# An antibody interface on the sulfurtransferase subunit TusB

A lone arginine stands among the aliphatic side chains and glutamates of the site considered here, a patch of helices, strands and loops on sulfurtransferase complex subunit TusB from Methylococcales. The binder is an antibody Fv. All structures and binding outcomes described below come from computation, and none is measured.

Target sequence: MGVLHLVSRSPGESLALAQCLERAGASDAVLLLEGGVYAAIKDSVLAPKLAGSMQCVTIHALAPDLRARGIAAEEVIAGVVLIEYEGFVELSILHNPIISWS

Starting antibody: VH: EVKLDETGGGLVQPGRPMKLSCVASGFGFRSRYMNWVRQSPEKGLEWVAQIETDFYDYETYYSDSVKGRFTISRDDSKSSVYLQMNNLRAEDMGIYYCTSHPYPFDYWGQGTLVTVSA VL: DVVMTQTPLSLPVSLGDQASISCRSSQSLVDENGINQLHWYLQKPGQSPKLLIYKASIRFSGVPDRFSGSGSGTDFTLKISRVEAEDLGVYFCSQTVNNTITFGGGTKLEIK

In silico complex, binder last:
Amino acid sequence: MGVLHLVSRSPGESLALAQCLERAGASDAVLLLEGGVYAAIKDSVLAPKLAGSMQCVTIHALAPDLRARGIAAEEVIAGVVLIEYEGFVELSILHNPIISWS
Amino acid sequence: EVKLDETGGGLVQPGRPMKLSCVASGFGFRSRYMNWVRQSPEKGLEWVAQIETDFYDYETYYSDSVKGRFTISRDDSKSSVYLQMNNLRAEDMGIYYCTSHPYPFDYWGQGTLVTVSA
Amino acid sequence: DVVMTQTPLSLPVSLGDQASISCRSSQSLVDENGINQLHWYLQKPGQSPKLLIYKASIRFSGVPDRFSGSGSGTDFTLKISRVEAEDLGVYFCSQTVNNTITFGGGTKLEIK
Repeated sequence: MGVLHLVSRSPGESLALAQCLERAGASDAVLLLEGGVYAAIKDSVLAPKLAGSMQCVTIHALAPDLRARGIAAEEVIAGVVLIEYEGFVELSILHNPIISWS
Repeated sequence: EVKLDETGGGLVQPGRPMKLSCVASGFGFRSRYMNWVRQSPEKGLEWVAQIETDFYDYETYYSDSVKGRFTISRDDSKSSVYLQMNNLRAEDMGIYYCTSHPYPFDYWGQGTLVTVSA
Repeated sequence: DVVMTQTPLSLPVSLGDQASISCRSSQSLVDENGINQLHWYLQKPGQSPKLLIYKASIRFSGVPDRFSGSGSGTDFTLKISRVEAEDLGVYFCSQTVNNTITFGGGTKLEIK
């Protein structure tokens, strides 16, 4: 329905996710990928803001990137939707435009 | 086009087993938690079982009404979900739907009818 | 178990009317993130249920904007601003906040 927001940098490296969450609207989707998947961890500096945003947007994280970084399922914030590459393709078909934040 | 195609329903005697299958296409199946939900005139819609993705080690959850009798499983290589139903009872009768998450029950099949009759 | 109670059981309307359907839960549906895990479905005759609204207020893809959801905690409402013939059927609410997922008993939207 809405915009697909791609966030590839961790909160410790960039303001990308914080800026994204300020602008994401209802029915938008956020996908955390590459280093951005660190924002999905329960101890992340943005964990409270991420959790609060879930009322309006669905937060996704790319499972291959979590695996590559050794992040276990129990470390991930409840409510973050973990997707594989085919789920990423699905999101990119269902949303327009697609905006990258870095 | 999203499609969930349930098969395996039919007439079964009480106490006997039955296995349902669901084949999915047109969406990111491996990224989806999958469920069975049943519907009867007496009880309406009833969640039956859920199976999680590979990332969550395919963990399974069951409603109290079916625990110990039913087993949900999936085969990601075939984009398929299964429901093994043992020791079927009259109260298990209904239309069984295969459904997906993470948008709660966002895709539903057309259902397969399970009739339990002596 | 979380009990989901819908009212009314039947809602006769004229086309173009506003319709309002209530869903109440025996326990709070607010999850650990502060999100209301309450969802609405429409089942048209001879069809499977279709998702309309999730997390109390978010319309699913392709759902017309005449549908809106509101509420929090234990008390939720689905509104249809201008009922059309394609909106007729049975509306269900459900919760996904606890280990056991439960559905309401349904509200039939029908023509007067």

Numbering runs sequentially along each chain and follows no antibody convention. Each round mutates the parent sequence, meaning the best design so far, and is judged against it.

At the outset, heavy-chain D54 pairs with that arginine, target R67, while heavy-chain F55 and Y56 rest on the hydrophobic surface nearby. CDR-H1 runs along target I83, E84, E86 and E90, and CDR-H3 meets target T58 and V81. The light chain covers target A51, M54, Q55 and A78.

## The second loop of each chain

In round 1, light-chain Y54E + K55S brings a large predicted regression. In the parent, framework residue Y54 only grazes target T58, whereas K55 hydrogen-bonds to the backbone of target M54 and, through its own backbone, to target Q55. The variant cannot be placed reliably on the target. Serine may be too short to reach M54, but the two mutations cannot be judged separately.

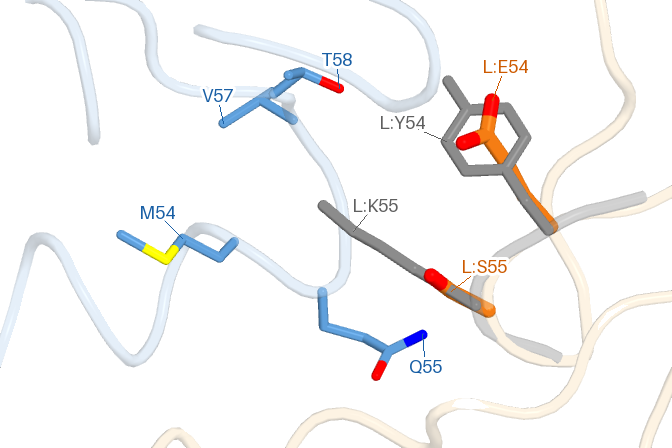
Light-chain Y54E + K55S, overlaid on the parent pose near target M54, Q55, V57 and T58, with old side chains gray, new ones orange and target residues blue. Here and below, any dashes link polar atoms that lie close in one sampled model; only those that persist from model to model count as bonds in the text.

Heavy-chain D54N, in round 2, leaves the modelled hold on TusB about as it was. The neutral amide gives up the salt bridge to target R67 and barely reaches that residue, while heavy-chain F55 loses contact with target A72. The ion pair seems to contribute little, perhaps because water competes for both charges. The parent retains aspartate.

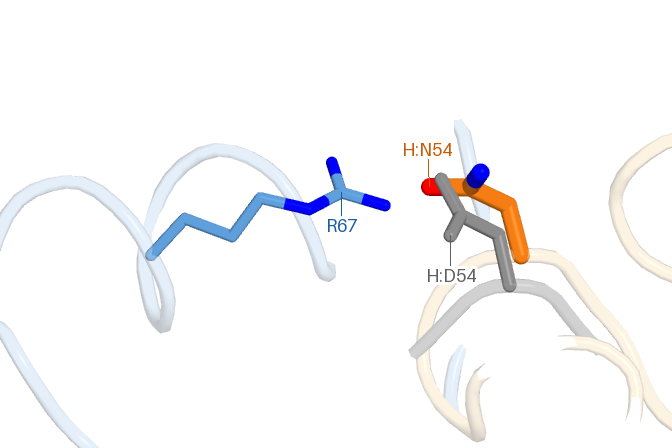
Heavy-chain D54N beside target R67.

## CDR-H1 and the target glutamates

With heavy-chain R30S + light-chain E32D, round 3 is predicted to bind about as well as before. Serine keeps the hydrogen bond from its backbone to target E86 and trades arginine's packing for another hydrogen bond to that glutamate. The shorter light-chain aspartate loses steady contact with target A78. These effects may be small or may cancel, and neither mutation is kept.

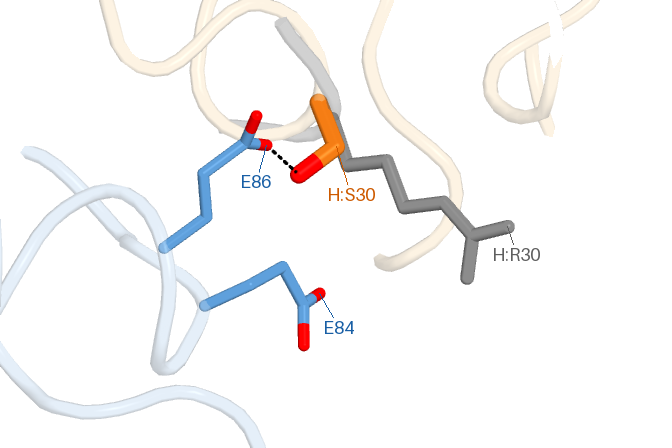
Heavy-chain R30S with target E84 and E86.

Round 4, heavy-chain G28A, improves predicted affinity. Glycine offers only a hydrogen bond from its backbone to target E90; alanine preserves it and also packs against target E86 and E90. The methyl group plausibly fills a small space beside the glutamates and may stiffen the loop. G28A joins the parent sequence.

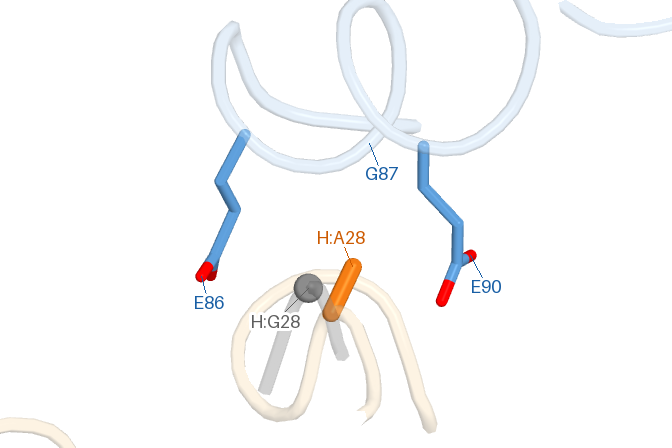
Heavy-chain G28A with target E86, G87 and E90.

Heavy-chain F29L, in round 5, strongly disfavors binding in the model. Phenylalanine hardly meets target E86, and leucine makes no steady target contact. Next door, heavy-chain R30 gains a salt bridge to E86 but loses the hydrogen bond from its backbone. The aromatic ring probably supports the loop from within, holding its backbone where the target can use it.

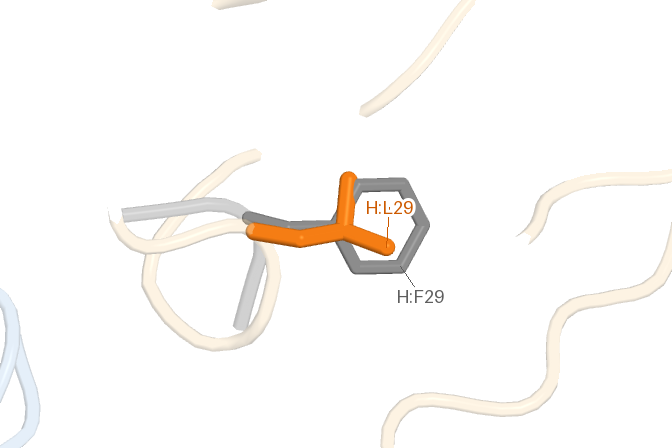
Heavy-chain F29L, with no target residue close enough to draw.

## Around target M54 and Q55

Round 6, light-chain K55L, is a large computed step back from the parent. Lysine packs against target Q55 as well as hydrogen-bonding to it and to the backbone of target M54; with leucine, no dependable complex emerges. This single mutation shows that the position matters. The likely requirement is a long side chain ending in a hydrogen-bond donor.

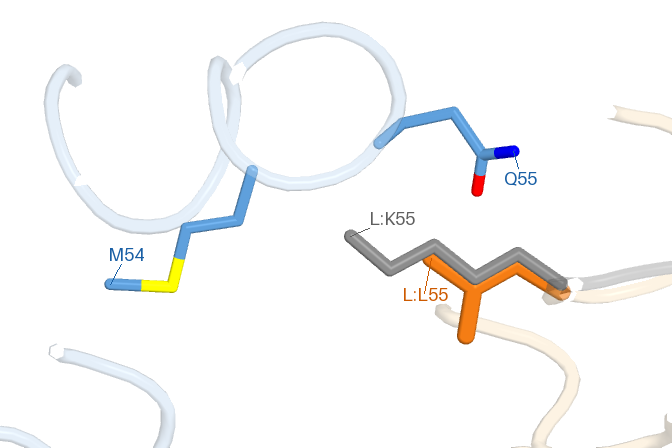
Light-chain K55L, overlaid on the parent pose beside target M54 and Q55.

In round 7, heavy-chain R30Y + light-chain K55N greatly loosens the predicted hold. The parent's R30 lies against target E84 and E86, with its backbone bonded to E86, while K55 engages target M54 and Q55. The variant's placement is too uncertain to assign new contacts. Asparagine lacks lysine's reach and charge, which might suffice as an explanation, although tyrosine could contribute.

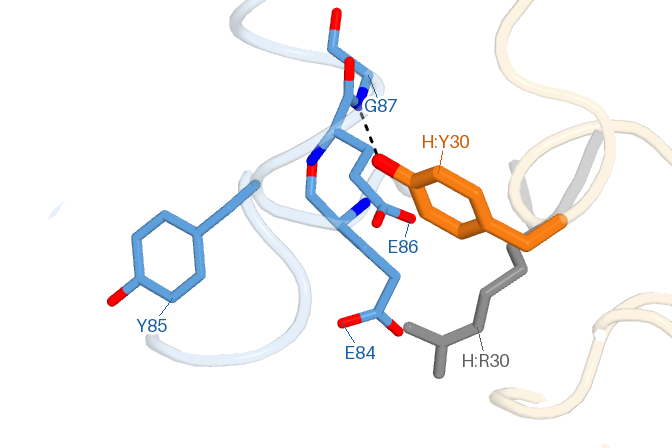
Heavy-chain R30Y with target E84, Y85, E86 and G87.

As for heavy-chain F105R + light-chain I58N, round 8 is expected to bind better. Heavy-chain F105 only skims target E90 and L94, whereas arginine packs against L94, presumably through its aliphatic stem. Light-chain I58 barely meets target Q55 and C56, whereas asparagine hydrogen-bonds to the Q55 backbone. Both marginal contacts become definite, so neither mutation can claim the gain alone. Both are carried forward.

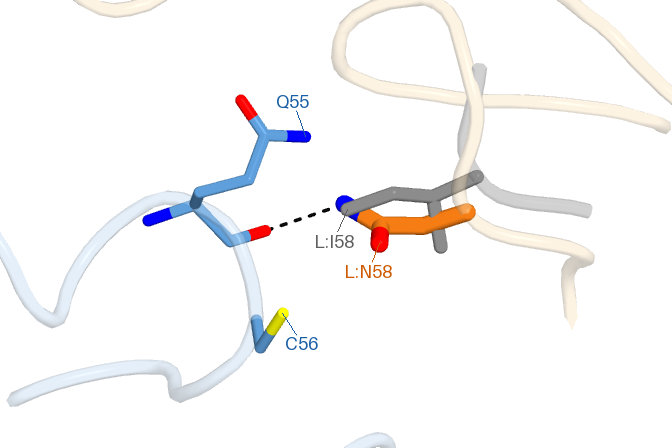
Light-chain I58N with target Q55 and C56.

Light-chain N33I, in round 9, sharply weakens predicted affinity. Asparagine packs against target A51 and M54 and hydrogen-bonds to the backbone of target A78. Isoleucine retains only the M54 contact. Although these target side chains are nonpolar, the backbone among them apparently needs a polar partner.

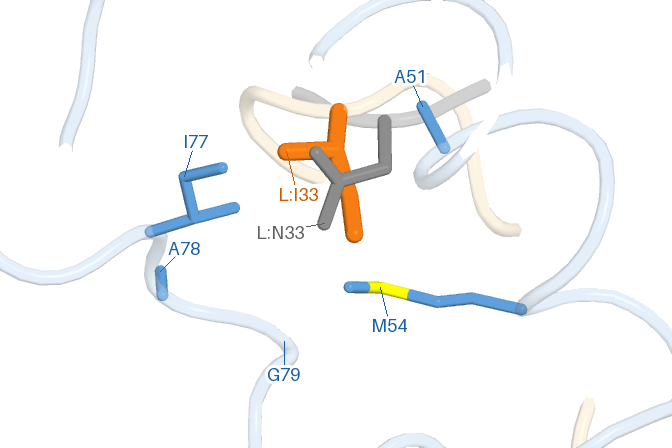
Light-chain N33I among target A51, M54, I77, A78 and G79.

## The surface from target A63 to E86

In round 10, heavy-chain R30Q disfavors modelled binding. Glutamine keeps both the packing and the hydrogen bond from its backbone to target E86, though heavy-chain P102 loses contact with target V81. The local contacts do not explain the decline. Loss of positive charge is an incomplete answer, since the serine variant of round 3 also lacks it.

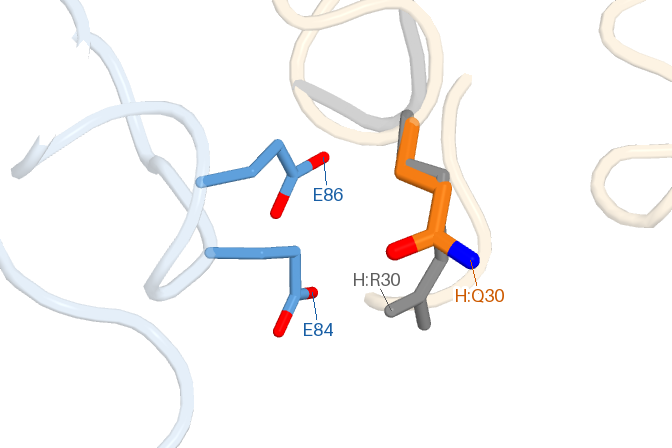
Heavy-chain R30Q with target E84 and E86.

Round 11, heavy-chain F55Y, is predicted to fall far below the parent. Both rings pack against target A63, L66, R67, A73 and L82, and tyrosine adds a hydrogen bond to the backbone of target I71. The contacts alone would therefore suggest a gain. Possibly the hydroxyl crowds this largely hydrophobic pocket, or sheds water at a cost the new bond cannot repay.

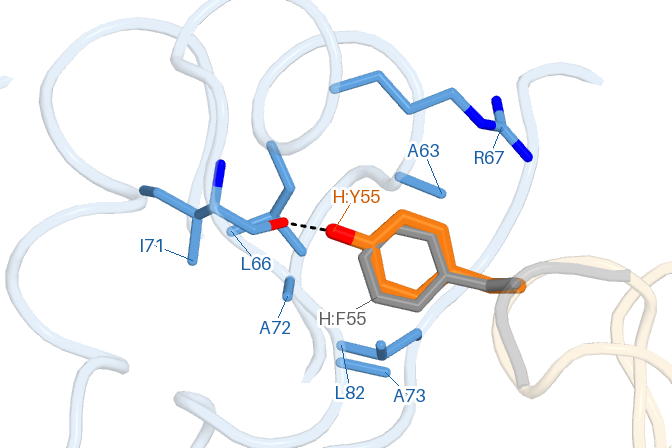
Heavy-chain F55Y among target A63, L66, R67, I71, A72, A73 and L82.

Heavy-chain F27R + S31K, in round 12, leaves the computed hold much looser. F27 only brushes target E90, but S31 packs against target I83 and hydrogen-bonds to the target E84 backbone and to E86. The variant finds no reliable binding arrangement, despite bringing positive charges toward glutamates. Lysine may not fit the serine's space, or losing phenylalanine may unsettle the loop.

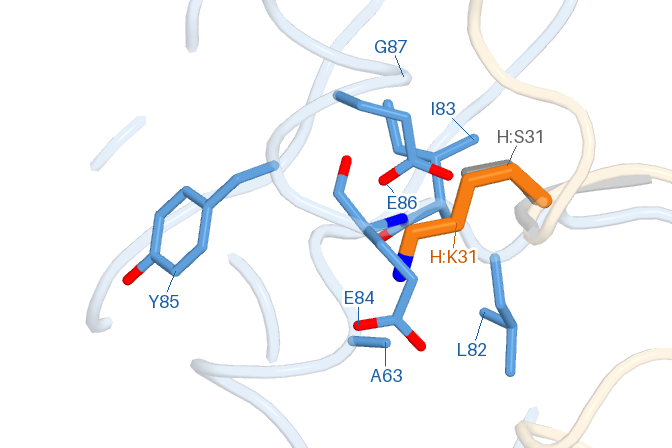
Heavy-chain S31K, overlaid on the parent pose near target A63 and L82 through G87.

With heavy-chain R30N + light-chain E32Y, round 13 ends up binding far worse in the prediction. The parent's R30 contacts target E86, and its E32 rests on target A78. No trustworthy placement is found for the variant, so the cause remains open. Both positions tolerate smaller residues in round 3, which makes tyrosine's bulk one candidate.

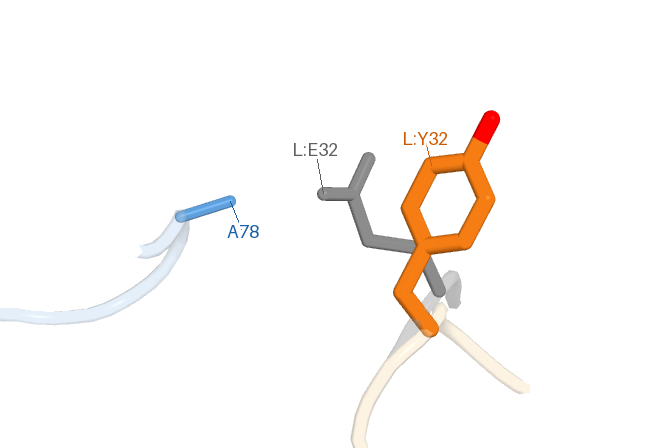
Light-chain E32Y, overlaid on the parent pose beside target A78.

Round 14, heavy-chain S31T, greatly reduces predicted affinity. Threonine still packs against target I83 and bonds to the target E84 backbone, but serine's hydrogen bonds to target E86, from both side chain and backbone, disappear. An added methyl group seems enough to disturb this close fit, suggesting that lysine is also too large in round 12.

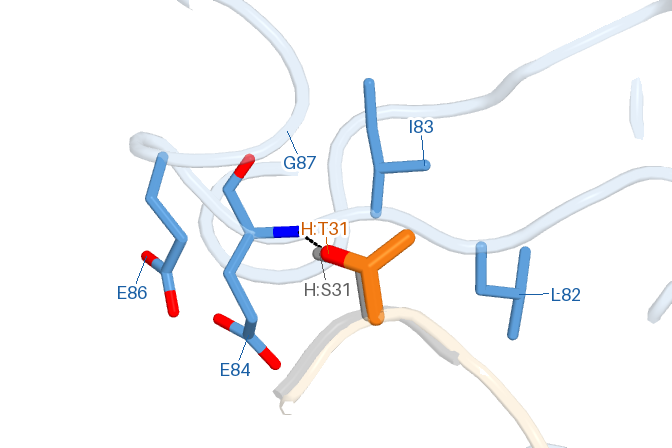
Heavy-chain S31T with target L82, I83, E84, E86 and G87.

## CDR-H3 and the neighboring hydrophobic surface

In round 15, heavy-chain Y103H + D106A is strongly unfavorable to modelled binding. Y103 scarcely reaches target T58, and histidine makes no steady contact; neither aspartate nor alanine at position 106 engages the target. So small a change in contacts does not explain the loss. One or both parent residues may help shape CDR-H3.

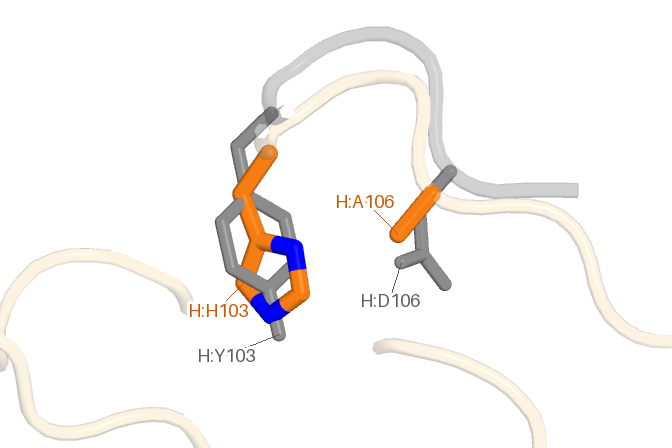
Heavy-chain Y103H + D106A, with no target residue close enough to draw.

Heavy-chain P102L, in round 16, is a predicted improvement on the parent. Proline and leucine both pack against target V81, so no new partner accounts for the gain. Leucine may cover the valine more fully, or free the loop from proline's backbone constraint. The mutation enters the parent sequence.

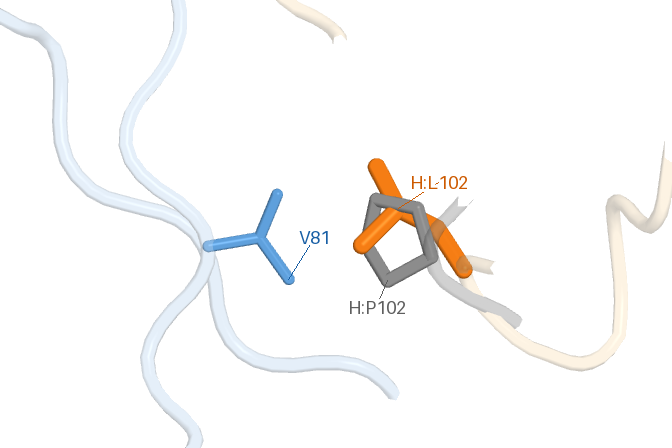
Heavy-chain P102L beside target V81.

In round 17, heavy-chain F55L + light-chain K55H makes the expected hold far weaker. The pair removes the ring that packs against target A63, L66, R67, A73 and L82, together with the lysine engaging target M54 and Q55. The resulting complex is too uncertain to interpret. Both positions are sensitive to single mutations, so either could be responsible.

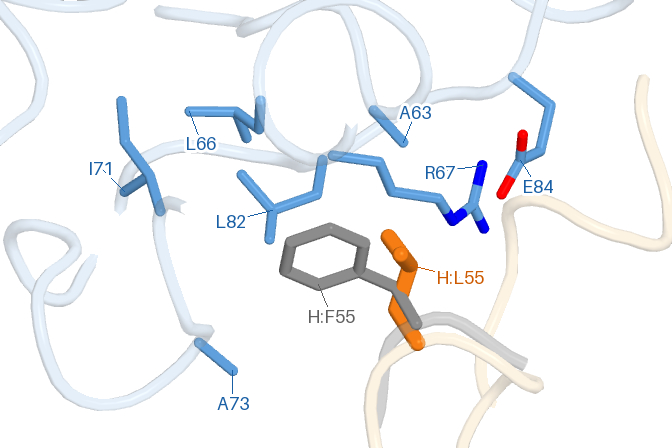
Heavy-chain F55L, overlaid on the parent pose among target A63, L66, R67, I71, A73, L82 and E84.

## What the TusB surface asks of a binder

The best design, from round 16, combines heavy-chain G28A + P102L + F105R with light-chain I58N. It is predicted to bind far better than the starting antibody, and its interface is modelled with confidence.

Best design: VH: EVKLDETGGGLVQPGRPMKLSCVASGFAFRSRYMNWVRQSPEKGLEWVAQIETDFYDYETYYSDSVKGRFTISRDDSKSSVYLQMNNLRAEDMGIYYCTSHLYPRDYWGQGTLVTVSA VL: DVVMTQTPLSLPVSLGDQASISCRSSQSLVDENGINQLHWYLQKPGQSPKLLIYKASNRFSGVPDRFSGSGSGTDFTLKISRVEAEDLGVYFCSQTVNNTITFGGGTKLEIK

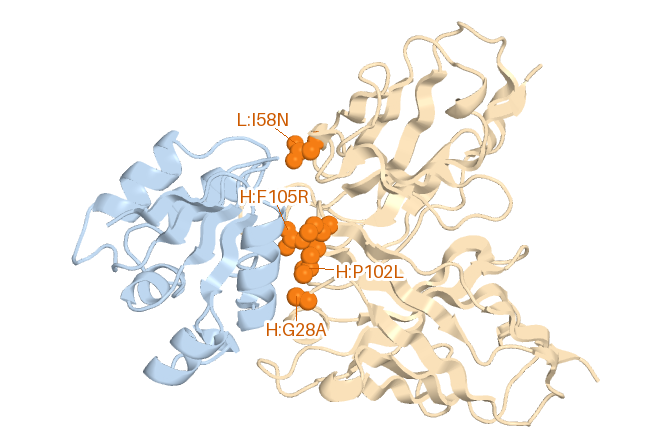
The whole complex, with the target pale blue, the binder pale orange and side chains that differ from the start as orange spheres.

On the heavy chain, the predictions favor phenylalanine at 55 in the pocket around target L66 and L82, serine at 31 against target I83 and E84, alanine at 28 beside target E86 and E90, and leucine at 102 on target V81. Arginine remains a sound choice at 30, while the charge at 54 appears dispensable.

On the light chain, they favor side chains that can hydrogen-bond to the target backbone: asparagine at 33 for target A78 and lysine at 55 for target M54. Light-chain N58, bonding to target Q55, and heavy-chain R105, lying on target L94, are supported only as a pair.

The predictions argue against making light-chain 33 or 55 hydrophobic, enlarging heavy-chain 31, or adding a hydroxyl to heavy-chain F55. They also caution against replacing heavy-chain F29, or Y103 and D106 together, since residues that hardly contact TusB may still position those that do.